The target is the Dicer dsRNA-binding fold domain of rice (Oryza sativa subsp. japonica) endoribonuclease Dicer homolog 1.

Target sequence: AVGLIHFYCSQLPSDRYSILHPEFIMQKYEKPGGSVEYSCKLQLPCNAPFEKLEGPICSSIRLAQQAVCLAACKKLHEMGAFTDTLLPDRGSGEGE

Starting minibinder: SSSKKEIAISIAEEFVELARKIIRKNGGDSEVVRIAMDDAAELMEDVMEVIEEEEKKEAAKSS

A model of the two together, with the target as the first chain:
């Protein structure tokens, strides 16, 4: 999931000297019993369809990053991202 | 304990399902398909690490 988000950001319109990339903000939670949990917040470039997303709490830093990227990939895919086909869009008419 | 393993496995299952959809919509040699496959492998490694850590904790409690 992480690589797909990097790929998506790299495909966003930018000038030749800028490569857009995601930002990950890790949050650490220390529980009274001594256990540690993590969540990851994803920040996308300003010209993306959405600018931020908060991921779920996970048991590791890596999994938290994976989880927020999975959620972002699902949302972007629903919006039509991650297709590289030359096929026509879902039809020509908007009235239907 | 087993809840942490179940959560990790669920994340892997959800990504595999999404990856299948991406692969279906794209040509087999496309850049996005290759990235999706590499991402699936990376996620599986991260999930295995969580499973191993939980099994290690369970073994320590038994000994």

All structures and outcomes here are computed predictions, with nothing measured in a laboratory.

## Variant 1

Binder Lys4 and Leu43 rest against target Ser59 and Gln66 respectively, while Lys25 grazes target Thr83. Would you expect Lys4Met, Lys25Arg and Leu43Thr to loosen the binder's hold?

Prediction: No, the modelled hold tightens, and this variant becomes the reference for later mutations. Met4 spreads over target Cys58, Ser59 and Leu63, and Thr43 hydrogen-bonds to target Gln66 and the Ala1 backbone. Arg25 still makes little contact. Added packing and a well-placed hydroxyl may both help.

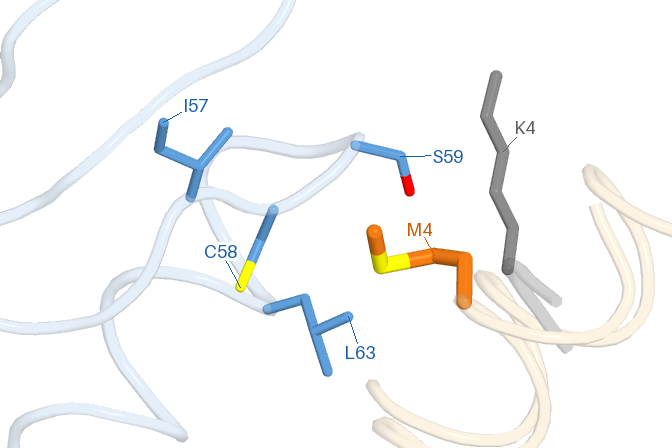
Lys4Met, with the old side chain gray, the new one orange, and target Ile57, Cys58, Ser59 and Leu63 blue. Only one of the repeated predictions is pictured each time, with dashes for its possible hydrogen bonds; the discussion ignores those that don't recur across predictions.

## Variant 2

On the binder's first helix, Met4 covers target Cys58, Ser59 and Leu63, while Ser2 and Glu6 lack lasting contacts. Suppose Ser2Pro, Met4Lys and Glu6Ile are introduced. What happens to binding?

Prediction: It probably weakens, so the reference stays. Lys4 retains only target Ser59, and Pro2 and Ile6 add no contact. Losing methionine's nonpolar packing is a plausible cause, though the other mutations could contribute.

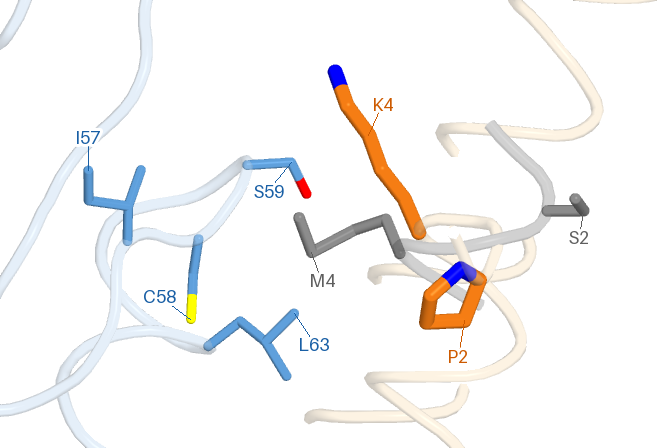
Met4Lys and Ser2Pro, with target Cys58, Ser59 and Leu63.

## Variant 3

Binder Ile7 has no stable partner, and Phe15 lies against target Ala1, Leu4 and Leu70. Is complex formation favoured or disfavoured by Ile7Arg and Phe15Met?

Prediction: Neither; computed formation is about the same, and the reference stands. Arg7 hydrogen-bonds to the target's Ile57 backbone, while Met15 loses target Leu4. Gain and loss may cancel.

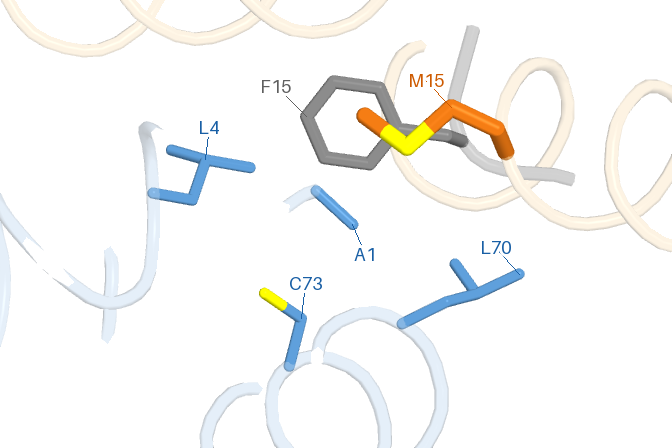
Phe15Met, with target Ala1, Leu4, Leu70 and Cys73.

## Variant 4

Binder Arg25 grazes target Thr83, Asn26 hydrogen-bonds to the target backbone at Phe82 and Asp84, and Thr43 bonds to target Ala1 and Gln66. Is a variant with Arg25Tyr, Asn26Ser and Thr43Val worth pursuing?

Prediction: Not for binding, which is expected to stay similar, so it is set aside. Those hydrogen bonds disappear, but Tyr25 and Ser26 reach target Leu87, and Val43 still touches target Gln66. New packing may compensate.

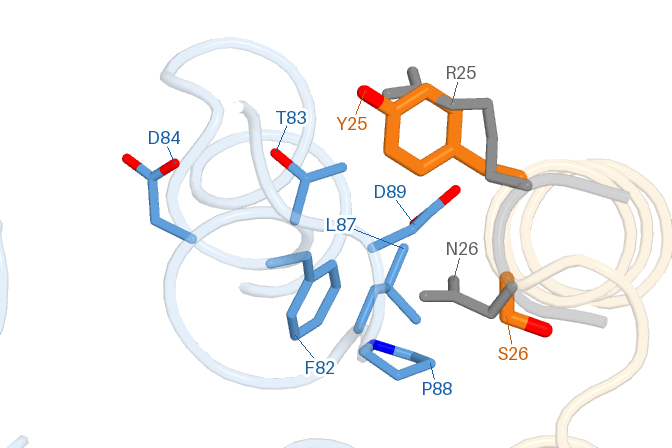
Asn26Ser and Arg25Tyr, with target Phe82, Thr83, Asp84 and Leu87.

## Variant 5

Binder Glu14 touches target Leu70 and forms a salt bridge with Lys74; binder Phe15 meets target Ala1, Leu4 and Leu70. Would you expect Glu14Thr and Phe15Met to loosen the hold?

Prediction: No, the modelled hold is essentially unchanged, and the reference remains. Thr14 lies against target Leu70 and Lys74 without the bridge, and Met15 again loses target Leu4. The charge pair appears dispensable here.

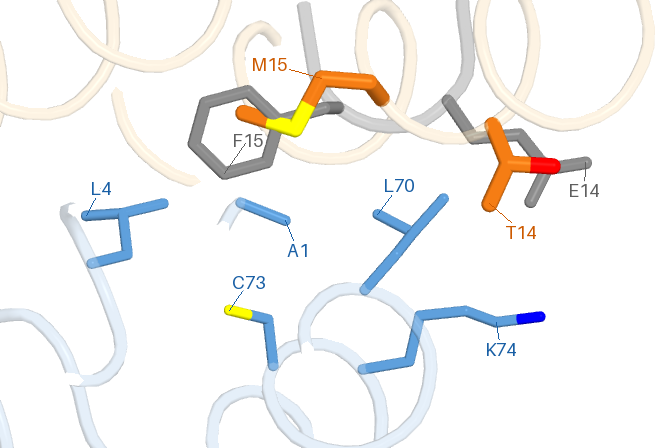
Phe15Met and Glu14Thr, with target Leu4, Leu70 and Lys74.

## Variant 6

Binder Lys21 leans on target His77 and Phe15 on target Ala1, Leu4 and Leu70; binder Ile7 and Asp38 lack partners. What happens to binding with Ile7Arg, Phe15Met, Lys21Ser and Asp38Arg?

Prediction: It likely improves slightly, giving a new reference. Arg7 bonds to the target's Ile57 backbone, Met15 keeps target Ala1 and Leu70, Ser21 only brushes target His77, and Arg38 stays free. Comparison with Variant 3 points to Lys21Ser or Asp38Arg, although their own contacts do not explain the gain.

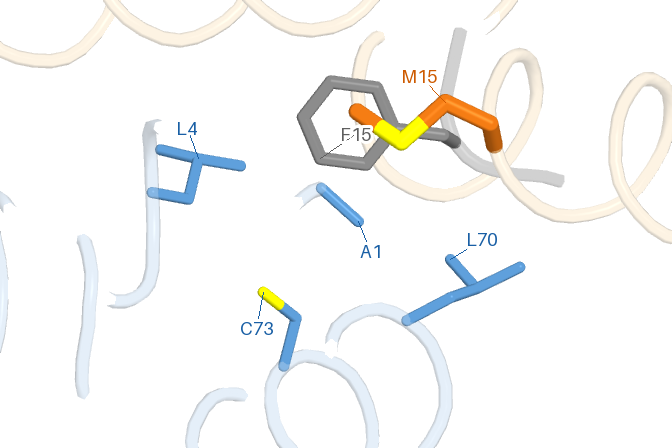
Phe15Met, with target Ala1, Leu4, Leu70 and Cys73.

## Variant 7

Binder Asn26 bonds to the target backbone at Phe82 and Asp84. On the second helix, Asp46 pairs with target Arg62 and Gln66, and Glu49 skims that arginine. Do Asn26Gln, Asp46Gln and Glu49Tyr favour or disfavour complex formation?

Prediction: Neither; the computed outcome barely moves, and none is kept. Gln26 bonds to the target backbone at Phe82 and Thr83, Gln46 trades its salt bridge and hydrogen bond for a bond to target Ser60, and Tyr49 finds no partner. These polar arrangements seem roughly equivalent.

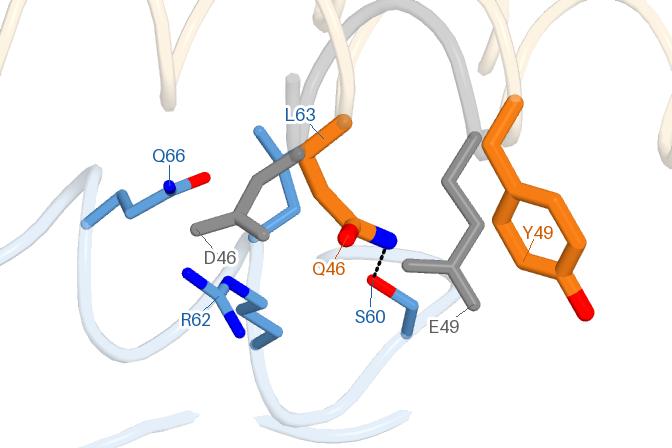
Asp46Gln and Glu49Tyr, with target Ser60, Arg62, Leu63 and Gln66.

## Variant 8

Binder Ala8 and Glu31 lightly touch target Leu63 and Phe7 respectively, and Ile11 sits on target Leu63 and Ala67. Are Ala8Tyr, Ile11Tyr and Glu31Val worth pursuing together?

Prediction: No, predicted binding is worse, and they are dropped. Tyr8 takes over target Cys58 and Ser59 from binder Met4, Tyr11 contacts target Ala67 and Leu70, and Val31 meets target Phe7. Two bulky rings a helical turn apart may disturb the fit despite making contacts.

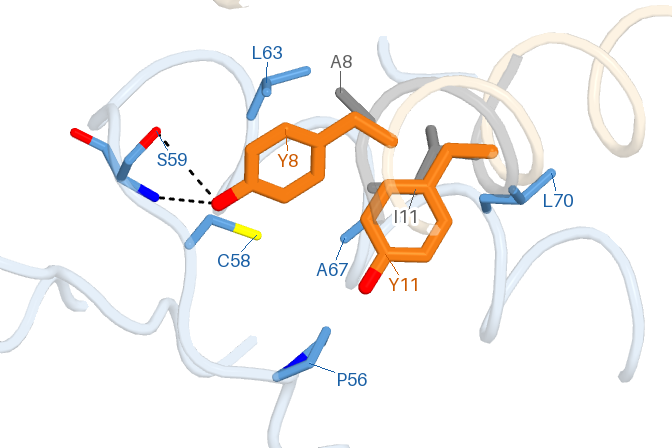
Ile11Tyr and Ala8Tyr, with target Cys58, Ser59, Leu63, Ala67 and Leu70.

## Variant 9

Binder Met15 contacts target Ala1 and Leu70, and Ile22 contacts target Leu4 and Phe82. Binder Glu49 skims target Arg62, while Glu54 hydrogen-bonds to target Ser59. Would you expect Met15Leu, Ile22Leu, Glu49Lys and Glu54Lys to loosen the hold?

Prediction: Yes, the modelled hold loosens greatly, so the reference stays. Leu15 loses target Ala1, Leu22 exchanges target Leu4 for His77, Lys49 has no partner, and Lys54 lacks the hydrogen bond. Altered hydrophobic shape and positive charge near target Arg62 are both plausible causes.

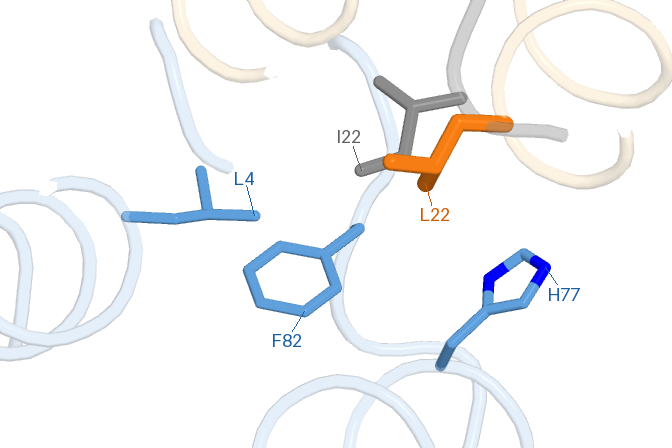
Ile22Leu, with target Leu4, His77 and Phe82.

## Variant 10

Binder Arg7 bonds to target Ile57, Ser21 brushes target His77, Val50 touches target Leu63, and Arg25 is now unpartnered. Suppose Arg7Phe, Ser21Tyr, Arg25Leu and Val50Ile are introduced. How does binding respond?

Prediction: Probably very little, and the reference stands. Phe7 covers target Pro56, Cys58, Leu63 and Ala67, Leu25 reaches target Thr83, Ile50 adds target Arg62, and Tyr21 remains peripheral. Hydrogen bonds lost at binder positions 7 and 43 may offset the extra packing.

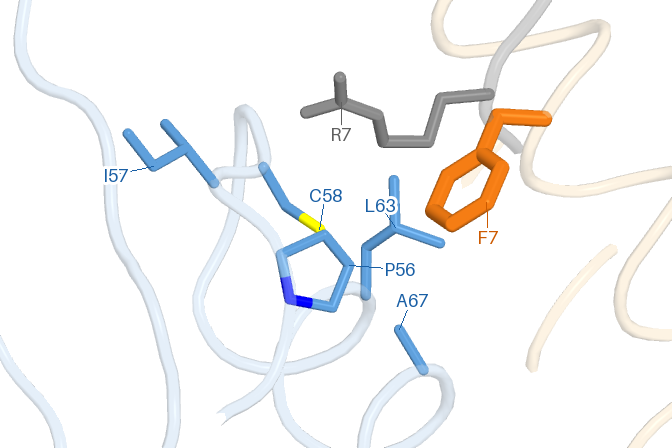
Arg7Phe, with target Pro56, Ile57, Cys58, Leu63 and Ala67.

## Variant 11

Binder Glu14 touches target Leu70 and pairs with Lys74, while binder Glu31 grazes target Phe7. Is complex formation favoured or disfavoured by Glu14Asp and Glu31Arg?

Prediction: Favoured in the model, making this the reference. Asp14 preserves both interactions. The Arg31 backbone and binder Ser30 hydrogen-bond to target Asp84, and binder Arg25 engages target His77 and Gly80. Reversing a negative charge near Asp84 may let this target loop settle against the binder, though neither mutation is tested alone.

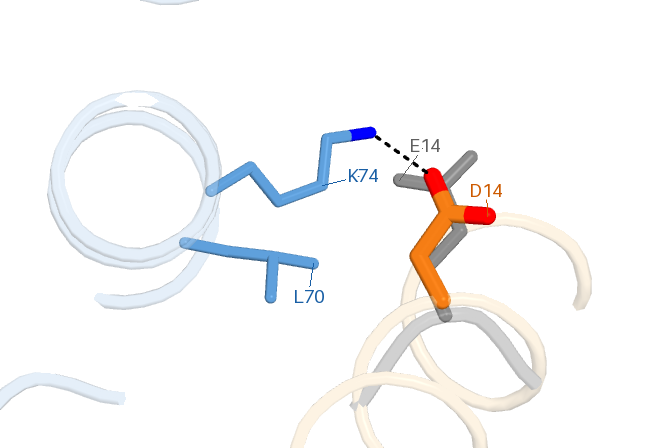
Glu14Asp, with target Leu70 and Lys74.

## Variant 12

Val33 and Glu52, on the binder's second helix, make no lasting target contact. Is the variant with Val33Gly and Glu52Arg worth pursuing?

Prediction: Not for binding, which is computed to be similar, so it is not kept. Neither replacement reaches the target, which probably explains the tolerance.

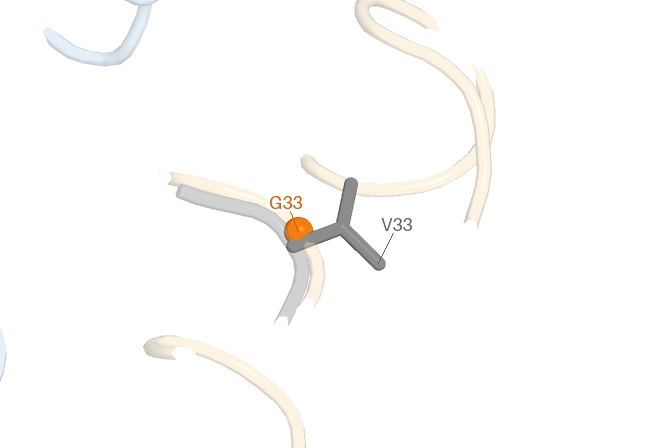
Val33Gly, with no target residue near enough to show.

## Variant 13

Binder Asp14 touches target Leu70 and pairs with Lys74. Ser30, in the binder's loop, hydrogen-bonds to target Asp84. Would you expect Asp14Met and Ser30Arg to loosen the hold?

Prediction: Yes, the modelled hold loosens, and the reference remains. Met14 retains only target Leu70, and Arg30 has no partner. Since Variant 5 tolerates losing the salt bridge, Ser30Arg is the likelier cause, although the surrounding sequence and the replacement at position 14 differ.

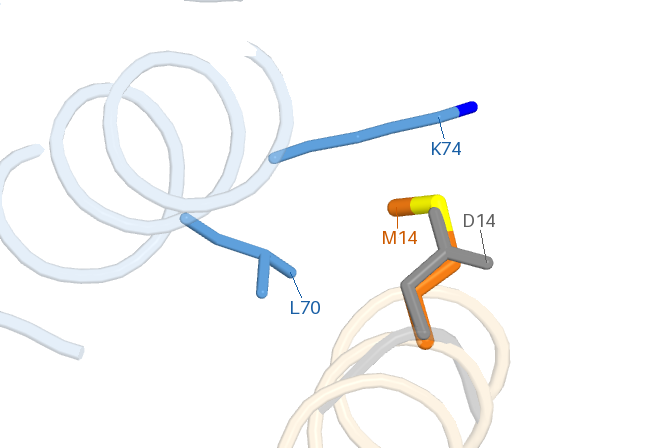
Asp14Met, with target Leu70 and Lys74.

## Variant 14

Binder Ser2, Glu13 and Glu45 have no regular target partners. What happens to binding with Ser2Pro, Glu13Thr and Glu45Arg?

Prediction: Probably little change, and none carries forward. Pro2 and Thr13 stay off the interface. Arg45 approaches the like-charged target Arg62 without evident cost, perhaps because water screens the repulsion.

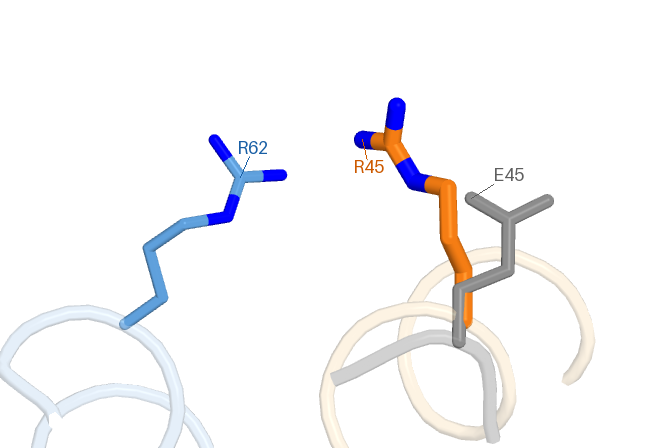
Glu45Arg, with target Arg62.

## Variant 15

Binder Arg25 hydrogen-bonds to target His77 and Ala81, and Val32 nestles among target Phe7, Phe82, Thr83 and Asp84. Do Arg25Asn and Val32Tyr favour or disfavour complex formation?

Prediction: Neither; modelled formation is about the same, and the reference stands. Asn25 loses those hydrogen bonds, while Tyr32 additionally reaches target Leu4 and Leu87. The ring's broader packing may repay the loss.

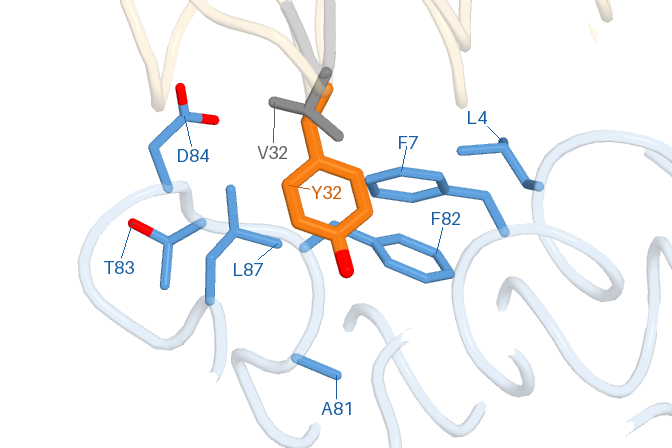
Val32Tyr, with target Leu4, Phe7, Phe82 and Leu87.

## What the target wants

The best design is Variant 11, predicted to bind far better than the start. It carries Lys4Met, Ile7Arg, Glu14Asp, Phe15Met, Lys21Ser, Lys25Arg, Glu31Arg, Asp38Arg and Leu43Thr.

Final sequence: SSSMKERAISIAEDMVELARSIIRRNGGDSRVVRIAMRDAAETMEDVMEVIEEEEKKEAAKSS

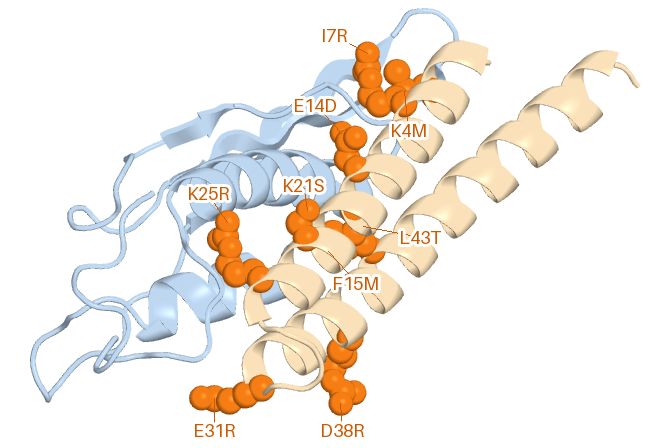
The final complex, with the target pale blue, the binder pale orange and mutated side chains as orange spheres.

The predictions favour a nonpolar binder face. Met4 covers target Cys58 and Ser59; binder Ile11, Met15 and Leu18 follow the target helix from Leu63 to His77; and binder Ile22, Val32, Ile35 and Ala36 cover target Leu4, Phe7 and Phe82.

Around that face, they favour hydrogen-bonding residues. Binder Arg25, Asn26 and Ser30 meet the target between His77 and Asp84, with arginine preferred to an acid at binder position 31. Binder Asp39, never varied, bonds to the target backbone at Ala1, Gly3 and Leu4, while binder Thr43 and Asp46 engage target Gln66. Several polar contacts appear exchangeable for packing.

The predictions disfavour combinations that put tyrosines at binder positions 8 and 11, return position 4 to lysine, or remove Ser30 and Asp14 together. The largest loss comes with leucines at 15 and 22 plus lysines at 49 and 54. Because every variant combines mutations, each single-position preference remains an inference.